Substitutions at the interface of a nanobody with a bacterial coil-containing protein

The surface covered by the nanobody was an almost wholly helical face of a bacterial coil-containing protein, where aliphatic and methionine side chains lay among many acidic residues and a few basic ones. All structures and binding outcomes described here were computed, and none was measured.

Target sequence: MSEEVIKELEQRMAEIETLKSELWEQGQYDPMMEAEYWDCQIVIKQMKEGDQADVSDLEQKKHNGMIAAQQQIHKAAQEKK

Starting nanobody: EVQLVESGGGVVQPGRSLRLSCAASGFHIRIYTMHWVRQAPGKGLEWIGNIRMRGGTFYNPSLKSLVTISRDDSTNTLYLQMNSLRAEDTAIYYCARSHFSSTDPFLFDYWGKGTLVTVSS

Here is the predicted structure of the unmutated complex.
Amino acid sequence: MSEEVIKELEQRMAEIETLKSELWEQGQYDPMMEAEYWDCQIVIKQMKEGDQADVSDLEQKKHNGMIAAQQQIHKAAQEKK
Amino acid sequence: EVQLVESGGGVVQPGRSLRLSCAASGFHIRIYTMHWVRQAPGKGLEWIGNIRMRGGTFYNPSLKSLVTISRDDSTNTLYLQMNSLRAEDTAIYYCARSHFSSTDPFLFDYWGKGTLVTVSS
Repeated sequence: MSEEVIKELEQRMAEIETLKSELWEQGQYDPMMEAEYWDCQIVIKQMKEGDQADVSDLEQKKHNGMIAAQQQIHKAAQEKK
Repeated sequence: EVQLVESGGGVVQPGRSLRLSCAASGFHIRIYTMHWVRQAPGKGLEWIGNIRMRGGTFYNPSLKSLVTISRDDSTNTLYLQMNSLRAEDTAIYYCARSHFSSTDPFLFDYWGKGTLVTVSS
């Protein structure tokens, strides 16, 4: 069960990276895709190391990725004239 | 085969509480964003809220004080707790799945058949 869920999360991450790359080329940015990617990483770590695993680095990466996507949305909106 | 089956609907008096269930099979709800959506007679779909893979919940602001979404990962079951029910809460209630935490129903890939809740004196 745990191995099956981890494999599905890893596949989800790969799908997100592919879709993100395609949307980025079209100028489309989504903070929620960033959040989902890093949540997959966090859950995988917790399943491998236990619910008490230190995920603070991954939480910071999630936050940074969401902020970067939001900044691109703002930049794109200001250039929309 | 992915399936979502809602239950717990029925006729209930105003002011009462009701808990709806959504039994999922063919996937693990733990790793998806799960949503509740309702449709009142003759009206469009209204998003109620969701629960994300790490347990965070988000709600439609107009319903936030009246509803609670939870899940049981061991039984693969999603729940909607509704309190202080009003006549305007009469609707068909659906659960739905998405990969991402988007609230856009276009992005929900599987839906249940719904369960009817009638709030009537």

Residues are numbered sequentially along each chain, not by an antibody scheme. In the binder's CDR1, His28 lay against target Met1 and Val5, while Ile31 and Tyr32 met the helix bearing target Glu8 and Arg12. In CDR2, Met53 and Arg54 converged on target Asp39, and in CDR3, Phe100 and Ser101 reached target Glu36. Each mutant was built on, and compared with, the working design, meaning the best sequence up to that point. Every mutant carried several substitutions, so the part played by any one of them is an inference.

The R52L/R54L/F100V mutant scored below the starting design. Binder Arg54 had formed salt bridges with target Asp39 and Glu59, Phe100 had rested on target Ile16 and Leu19, and Arg52 had only grazed target Met32. The mutant could not be placed reliably, but leucine cannot form salt bridges, and valine offers much less surface than a phenyl ring.

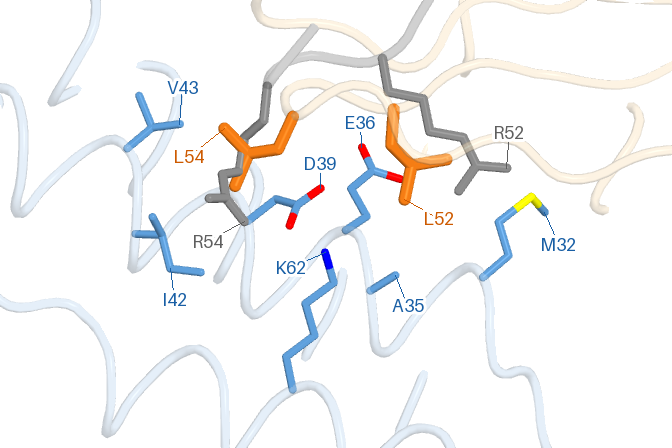
R54L and R52L near target Met32, Asp39 and Ile42, with old side chains in gray, new ones in orange and target residues in blue. In every panel, a dashed line is a polar contact in that particular model; the discussion ignores those that don't recur across predictions.

I31D/M53W/R54W was predicted to weaken binding. Binder Ile31 had lain against target Val5, Glu8 and Leu9, and Met53 against target Leu9, Asp39, Cys40 and Val43. No dependable complex emerged. Aspartate would bring a negative charge to a largely nonpolar site beside a glutamate, and two adjacent tryptophans may have been too bulky.

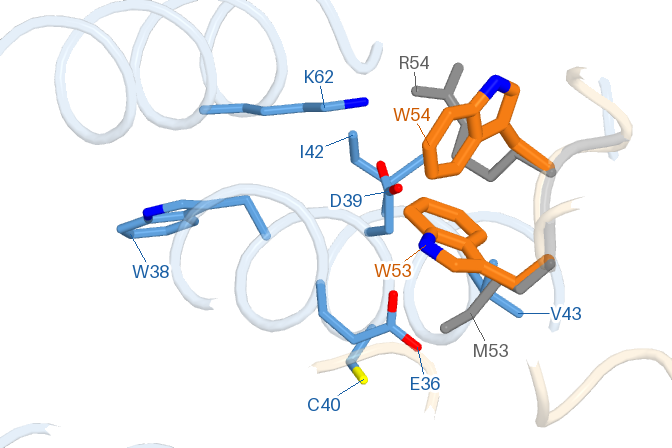
R54W and M53W, laid onto the earlier design's pose, beside target Asp39, Cys40, Ile42 and Val43.

With Y32R/R52G, predicted affinity decreased. Binder Tyr32 had hydrogen-bonded to target Glu8 and leaned on target Arg12, so an arginine here might have been repelled by the latter. Glycine at position 52 removed little contact but could have loosened CDR2. The mutant's position was too uncertain to test either idea.

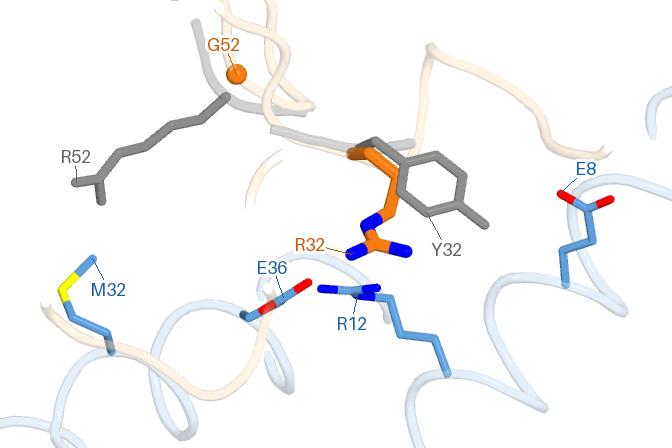
Y32R and R52G with target Glu8, Arg12, Met32 and Glu36.

R30F/R52M scored above the starting sequence and became the working design. In place of the marginal contact of Arg52, binder Met52 settled against target Ala35 and Glu36, suggesting that a flexible, uncharged chain suited this spot. In CDR1, Arg30 had skimmed target Val43 and Met47, and Phe30 did no more at target Val5. Elsewhere, binder Arg54 gained target Val43, Phe58 reached target Met32, and Phe100 exchanged target Glu36 for Glu15.

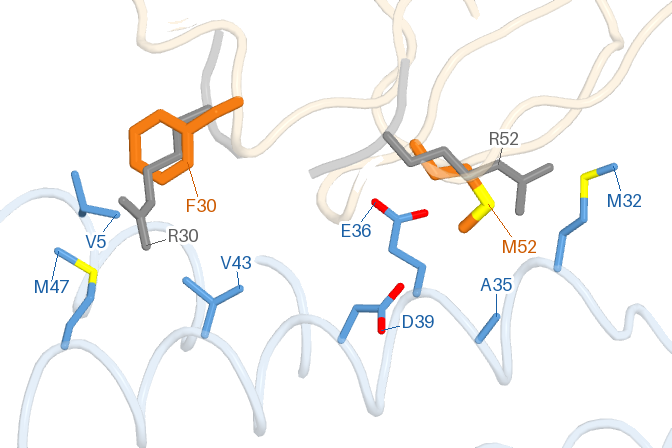
R52M and R30F with target Val5, Ala35, Glu36 and Met47.

R54G/F58T/S101R left predicted binding about the same and was not kept. Binder Gly54 gave up both salt bridges and Thr58 lost target Met32. Arg101 traded the serine's hydrogen bonds with target Glu36 for contact with target Leu19, while binder Phe100 added target Arg12 and Glu36. These CDR3 gains may have offset the losses; in this combination, at least, the salt bridges were dispensable.

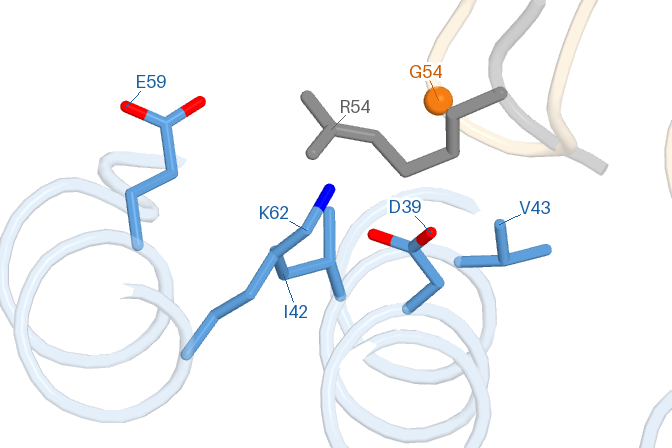
R54G opposite target Asp39, Ile42, Val43, Glu59 and Lys62.

By the model, F30I/S101H was less likely to bind than the working design. Binder Phe30 had made little contact, whereas Ser101 had sat against target Met32 and hydrogen-bonded to target Glu36. An imidazole ring may have crowded that space, although no trustworthy arrangement was obtained for the mutant.

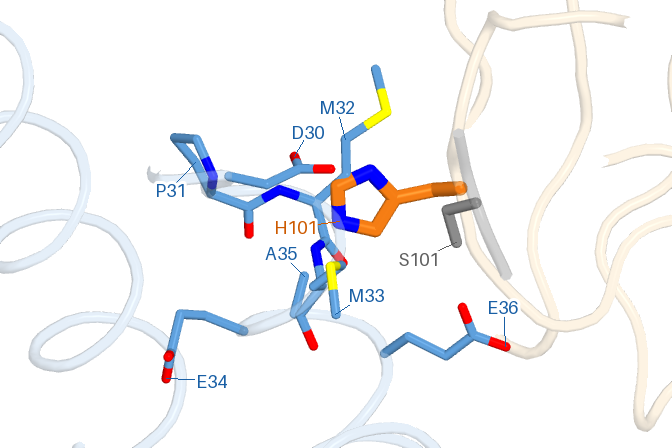
S101H, superimposed on the earlier design's pose, near target Met32, Met33 and Glu36.

Predicted binding was weaker for I31K/H99Y, and the mutant's contacts could not be assigned. Lysine would put a charge where binder Ile31 had covered target Val5 and Leu9, which may have outweighed any attraction to target Glu8. In CDR3, the larger tyrosine may have been unable to reproduce the hydrogen bond from His99 to target Glu15.

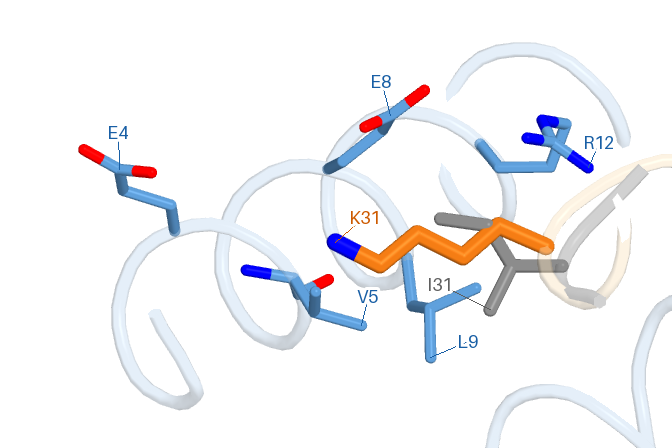
I31K, laid onto the earlier design's pose, beside target Val5, Glu8, Leu9 and Arg12.

I31N/F100R scored far below the working design. It removed hydrophobic side chains from two loops at once: Ile31 over target Val5 and Leu9, and Phe100 over target Glu15, Ile16 and Leu19. Polar replacements would be expected to cover these patches poorly, which was consistent with the absence of a well-defined complex.

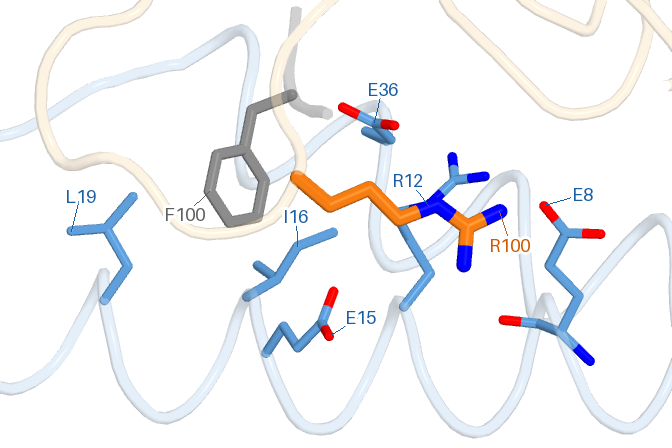
F100R, superimposed on the earlier design's pose, among target Arg12, Glu15, Ile16 and Leu19.

For Y32S/R54F/S101G, predicted affinity decreased sharply. Each CDR lost a side chain that had engaged an acidic group: Tyr32 with target Glu8, Arg54 with target Asp39 and Glu59, and Ser101 with target Glu36. The combined loss probably accounted for the size of the drop, though the new geometry remained unresolved.

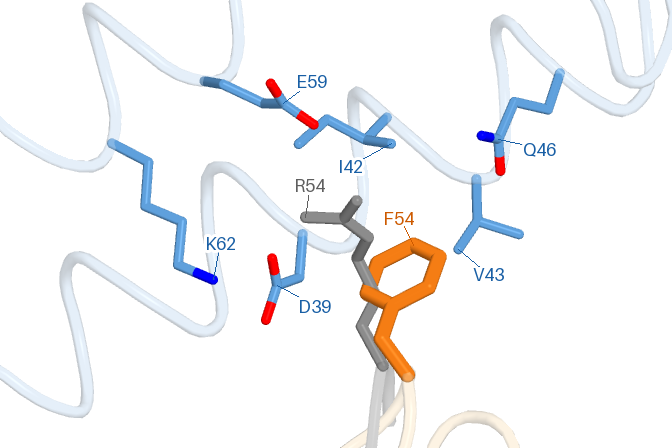
R54F with target Asp39, Ile42, Glu59 and Lys62.

M52I/R54Y/F100T was much less likely to bind, by the model, and had no reliable placement. Branched isoleucine may have fitted target Ala35 and Glu36 less well than methionine had. Tyrosine lacked the charge of binder Arg54, and threonine was probably too small and polar to replace Phe100 over target Ile16 and Leu19.

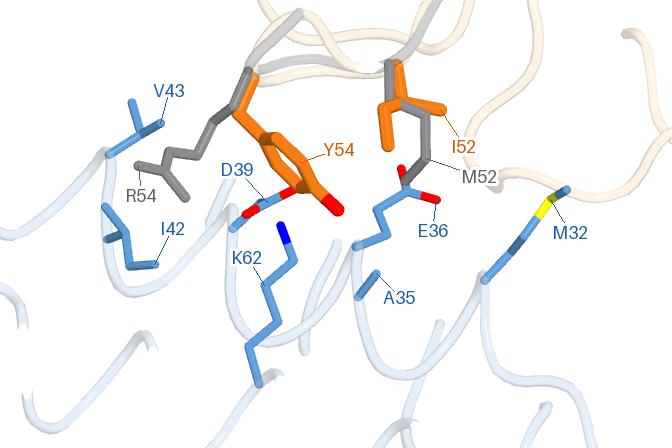
R54Y and M52I, laid onto the earlier design's pose, near target Ala35, Glu36, Asp39 and Ile42.

M52P/H99K/S101A was predicted to strengthen binding, and all three substitutions were carried forward. Binder Lys99 formed a salt bridge with target Glu15 where histidine had made a hydrogen bond, and Phe100 left target Glu15 while gaining Met33 and Glu36. Much else was lost. Pro52 had no lasting contact, Ala101 only brushed target Met32 and Glu36, and binder Met53 and Phe58 parted from target Leu9 and Met32, respectively. The new charge pair may have helped, but the contacts explained the gain only in part.

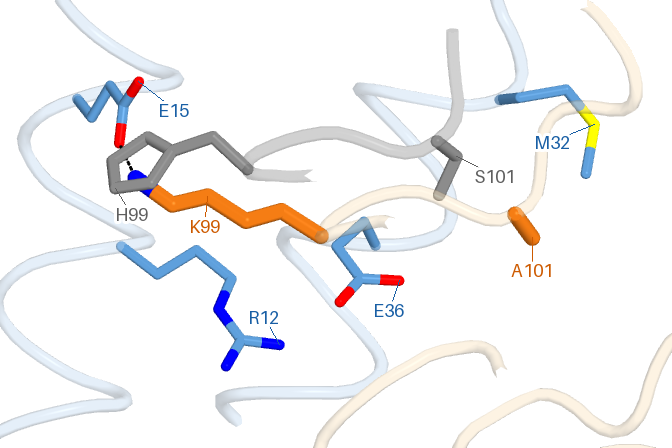
H99K and S101A with target Arg12, Glu15, Met32 and Glu36.

I31V/R54K scored below this new working design. Binder Val31 retained target Glu8 and Leu9 but lost Val5 and the backbone hydrogen bond to target Arg12. Lys54 touched target Asp39 without forming either salt bridge. The nanobody also shifted: His28 took over hydrogen bonding to target Glu8 from Tyr32, Met53 regained target Leu9, and Lys99 lost its salt bridge. Both substitutions preserved chemical class, so side-chain reach and shape appeared to matter.

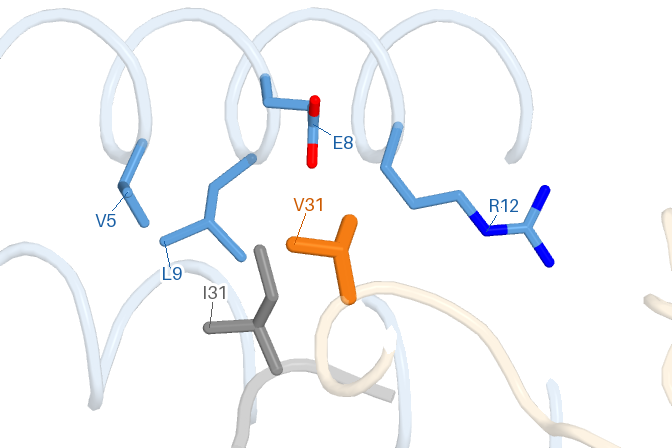
I31V against target Val5, Glu8, Leu9 and Arg12.

Predicted affinity increased with F27T/K99H/F106S, which became the working design. In CDR1, Thr27 hydrogen-bonded to target Glu8 where phenylalanine had made no stable contact, and binder His28 bonded to the same glutamate. The restored His99 exchanged the salt bridge for hydrogen bonds to target Arg12 and Glu15 and packing that extended to target Ile16 and Leu19. Binder position 106 stayed off the interface. Since both directions of the histidine and lysine exchange had accompanied gains, the preference at position 99 may have depended on context.

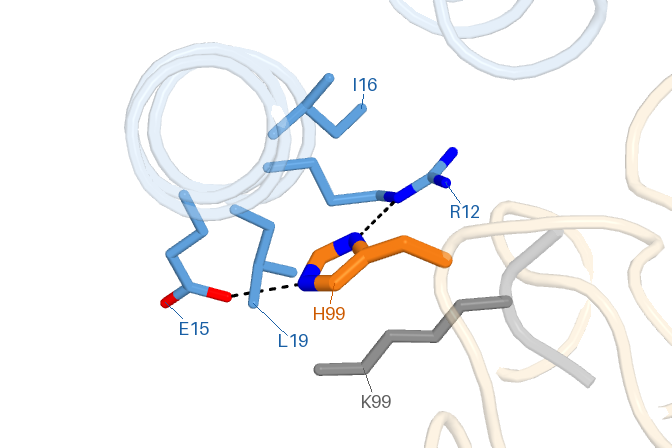
K99H with target Arg12, Glu15, Ile16 and Leu19.

I29F/P52M gave stronger predicted binding and was adopted in turn. Unlike proline, binder Met52 reached target Ala35, Glu36 and Met66. The pose shifted, bringing binder Phe30 onto target Met47, Met53 onto target Leu9 and Phe58 onto target Met32, while Thr27 and His28 lost their hydrogen bonds to target Glu8. Broader nonpolar packing seemed to outweigh those bonds. Neither residue at position 29 held any contact with the target, so an effect there was presumably indirect.

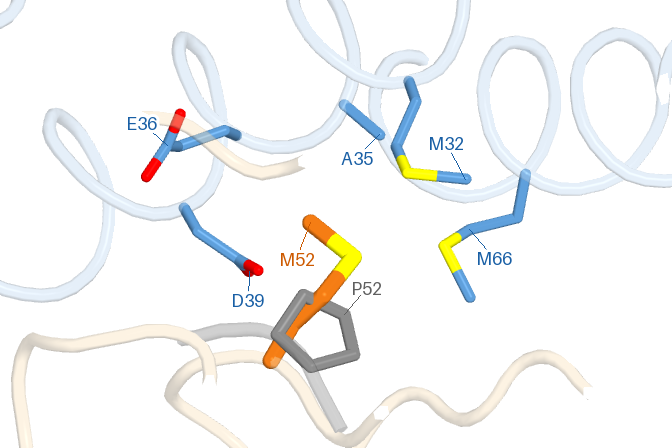
P52M, with the old binder laid onto the new pose, beside target Ala35, Glu36 and Met66.

F30L/R54Y was predicted to weaken binding. Binder Leu30 lost the ring's contacts with target Val5 and Met47, and Met52 lost target Met66. Tyr54 still lay against target Asp39 and Ile42, with a hydrogen bond to target Glu59 and a backbone one to Lys62, but these neutral interactions may not have compensated for the missing salt bridges and packing.

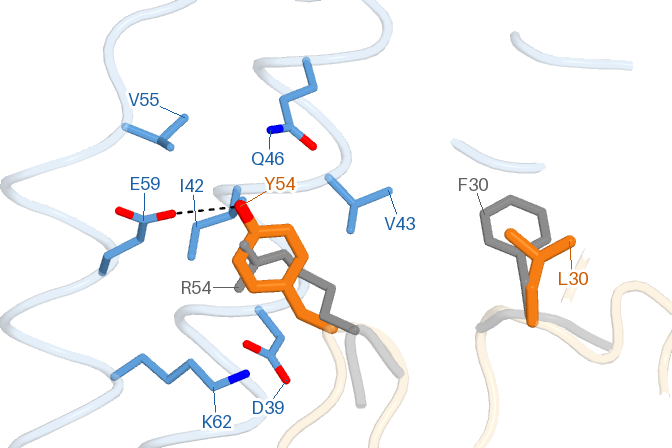
R54Y and F30L with target Asp39, Ile42, Glu59 and Lys62.

F58Y/F100I scored below the working design. In CDR2, Phe58 had come to lie among target Met32, Met66, Ala69, Gln70 and Ile73, of which tyrosine kept only Met32, perhaps because its hydroxyl suited this mostly nonpolar site poorly. Binder Ile100 held target Glu15 and Ile16 but no longer spanned from Arg12 to Leu19. Framework Pro61 of the binder also lost target Ile73.

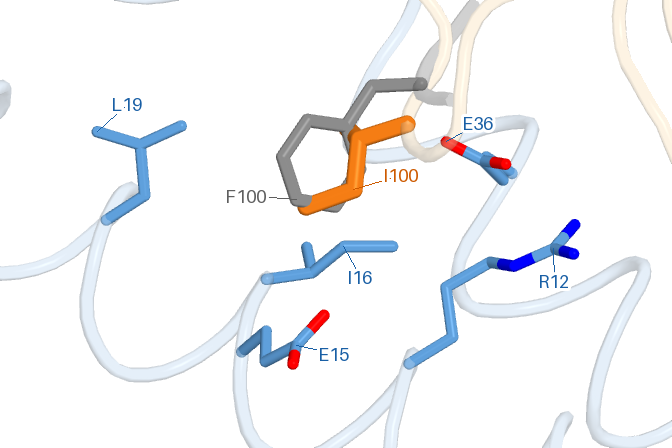
F100I over target Arg12, Glu15, Ile16 and Leu19.

With M52L/F100P, predicted binding was weaker. Binder Leu52 made only glancing contact where methionine had rested on target Ala35, Glu36 and Met66. Pro100 met target Leu19 and Met33 but gave up Arg12, Glu15 and Ile16. Both replacements were nonpolar, suggesting that hydrophobicity without sufficient reach was not enough.

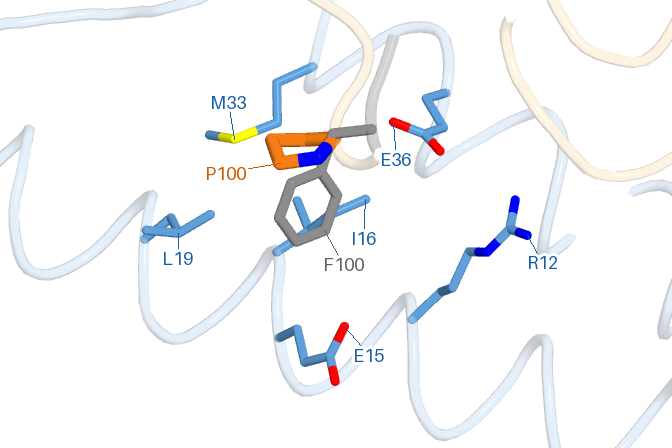
F100P with target Arg12, Glu15, Ile16, Leu19 and Met33.

M52R/H99E/P105Y was far less likely to bind, by the model. Binder Arg52 formed salt bridges with target Glu36 and Asp39 but lost the methionine's packing and approached target Lys62. Glu99 paired with target Arg12, yet sat close to target Glu8 and to Glu15, the histidine's former partner. Position 105 remained out of contact, while binder Phe58 lost target Met66 and Ala69, and Phe30 lost target Met47. Repulsion and lost packing probably outweighed the new salt bridges.

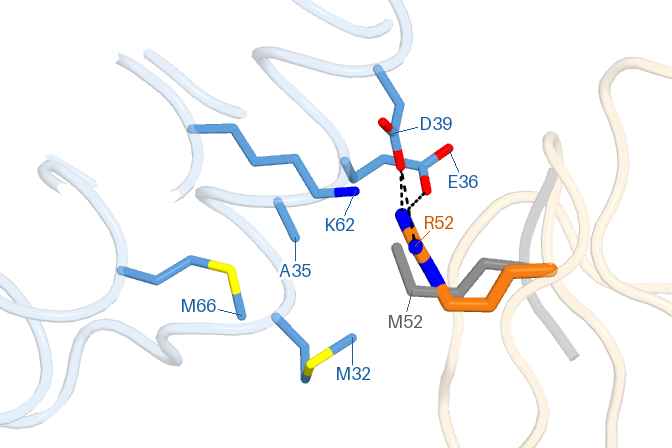
M52R among target Met32, Glu36, Asp39, Lys62 and Met66.

The best design overall was therefore the one obtained with I29F/P52M. It differed from the start by F27T/I29F/R30F/R52M/S101A/F106S, scored far above it, and had a confidently predicted interface.

Final sequence: EVQLVESGGGVVQPGRSLRLSCAASGTHFFIYTMHWVRQAPGKGLEWIGNIMMRGGTFYNPSLKSLVTISRDDSTNTLYLQMNSLRAEDTAIYYCARSHFASTDPSLFDYWGKGTLVTVSS

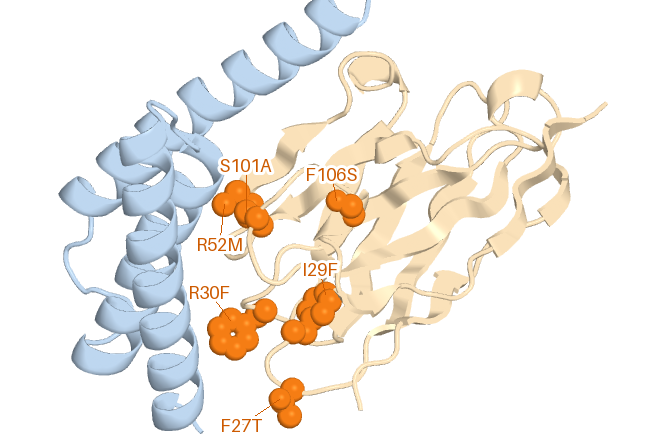
The final complex, with the target in pale blue, the binder in pale orange and side chains that differ from the start as orange spheres.

The predictions favored broad nonpolar coverage of the target's helices. This was carried by binder Ile31 on target Glu8 and Leu9, Met53 on target Leu9 and Cys40, and an unbranched Met52 reaching target Ala35 and Met66. Aromatic rings covered the wider patches: Phe30 at target Val5 and Met47, Tyr32 at target Arg12, Phe58 among target Met32, Met66 and Ile73, and Phe100 across target Ile16 and Leu19. The acidic groups were well matched by Arg54 at target Asp39 and Glu59, a hydrogen-bond donor such as His99 at target Glu15, and a small Ala101 with a backbone hydrogen bond to target Glu36.

With the caution that no substitution was tested alone, the predictions disfavored polar or shorter residues at binder position 31, any of the replacements tried for Tyr32 or Phe100, and bulky neutral residues at position 54, although glycine was tolerated there in one combination. They also argued against charges such as Arg52 or Glu99, which gained a salt bridge only by lying next to a like charge on the target.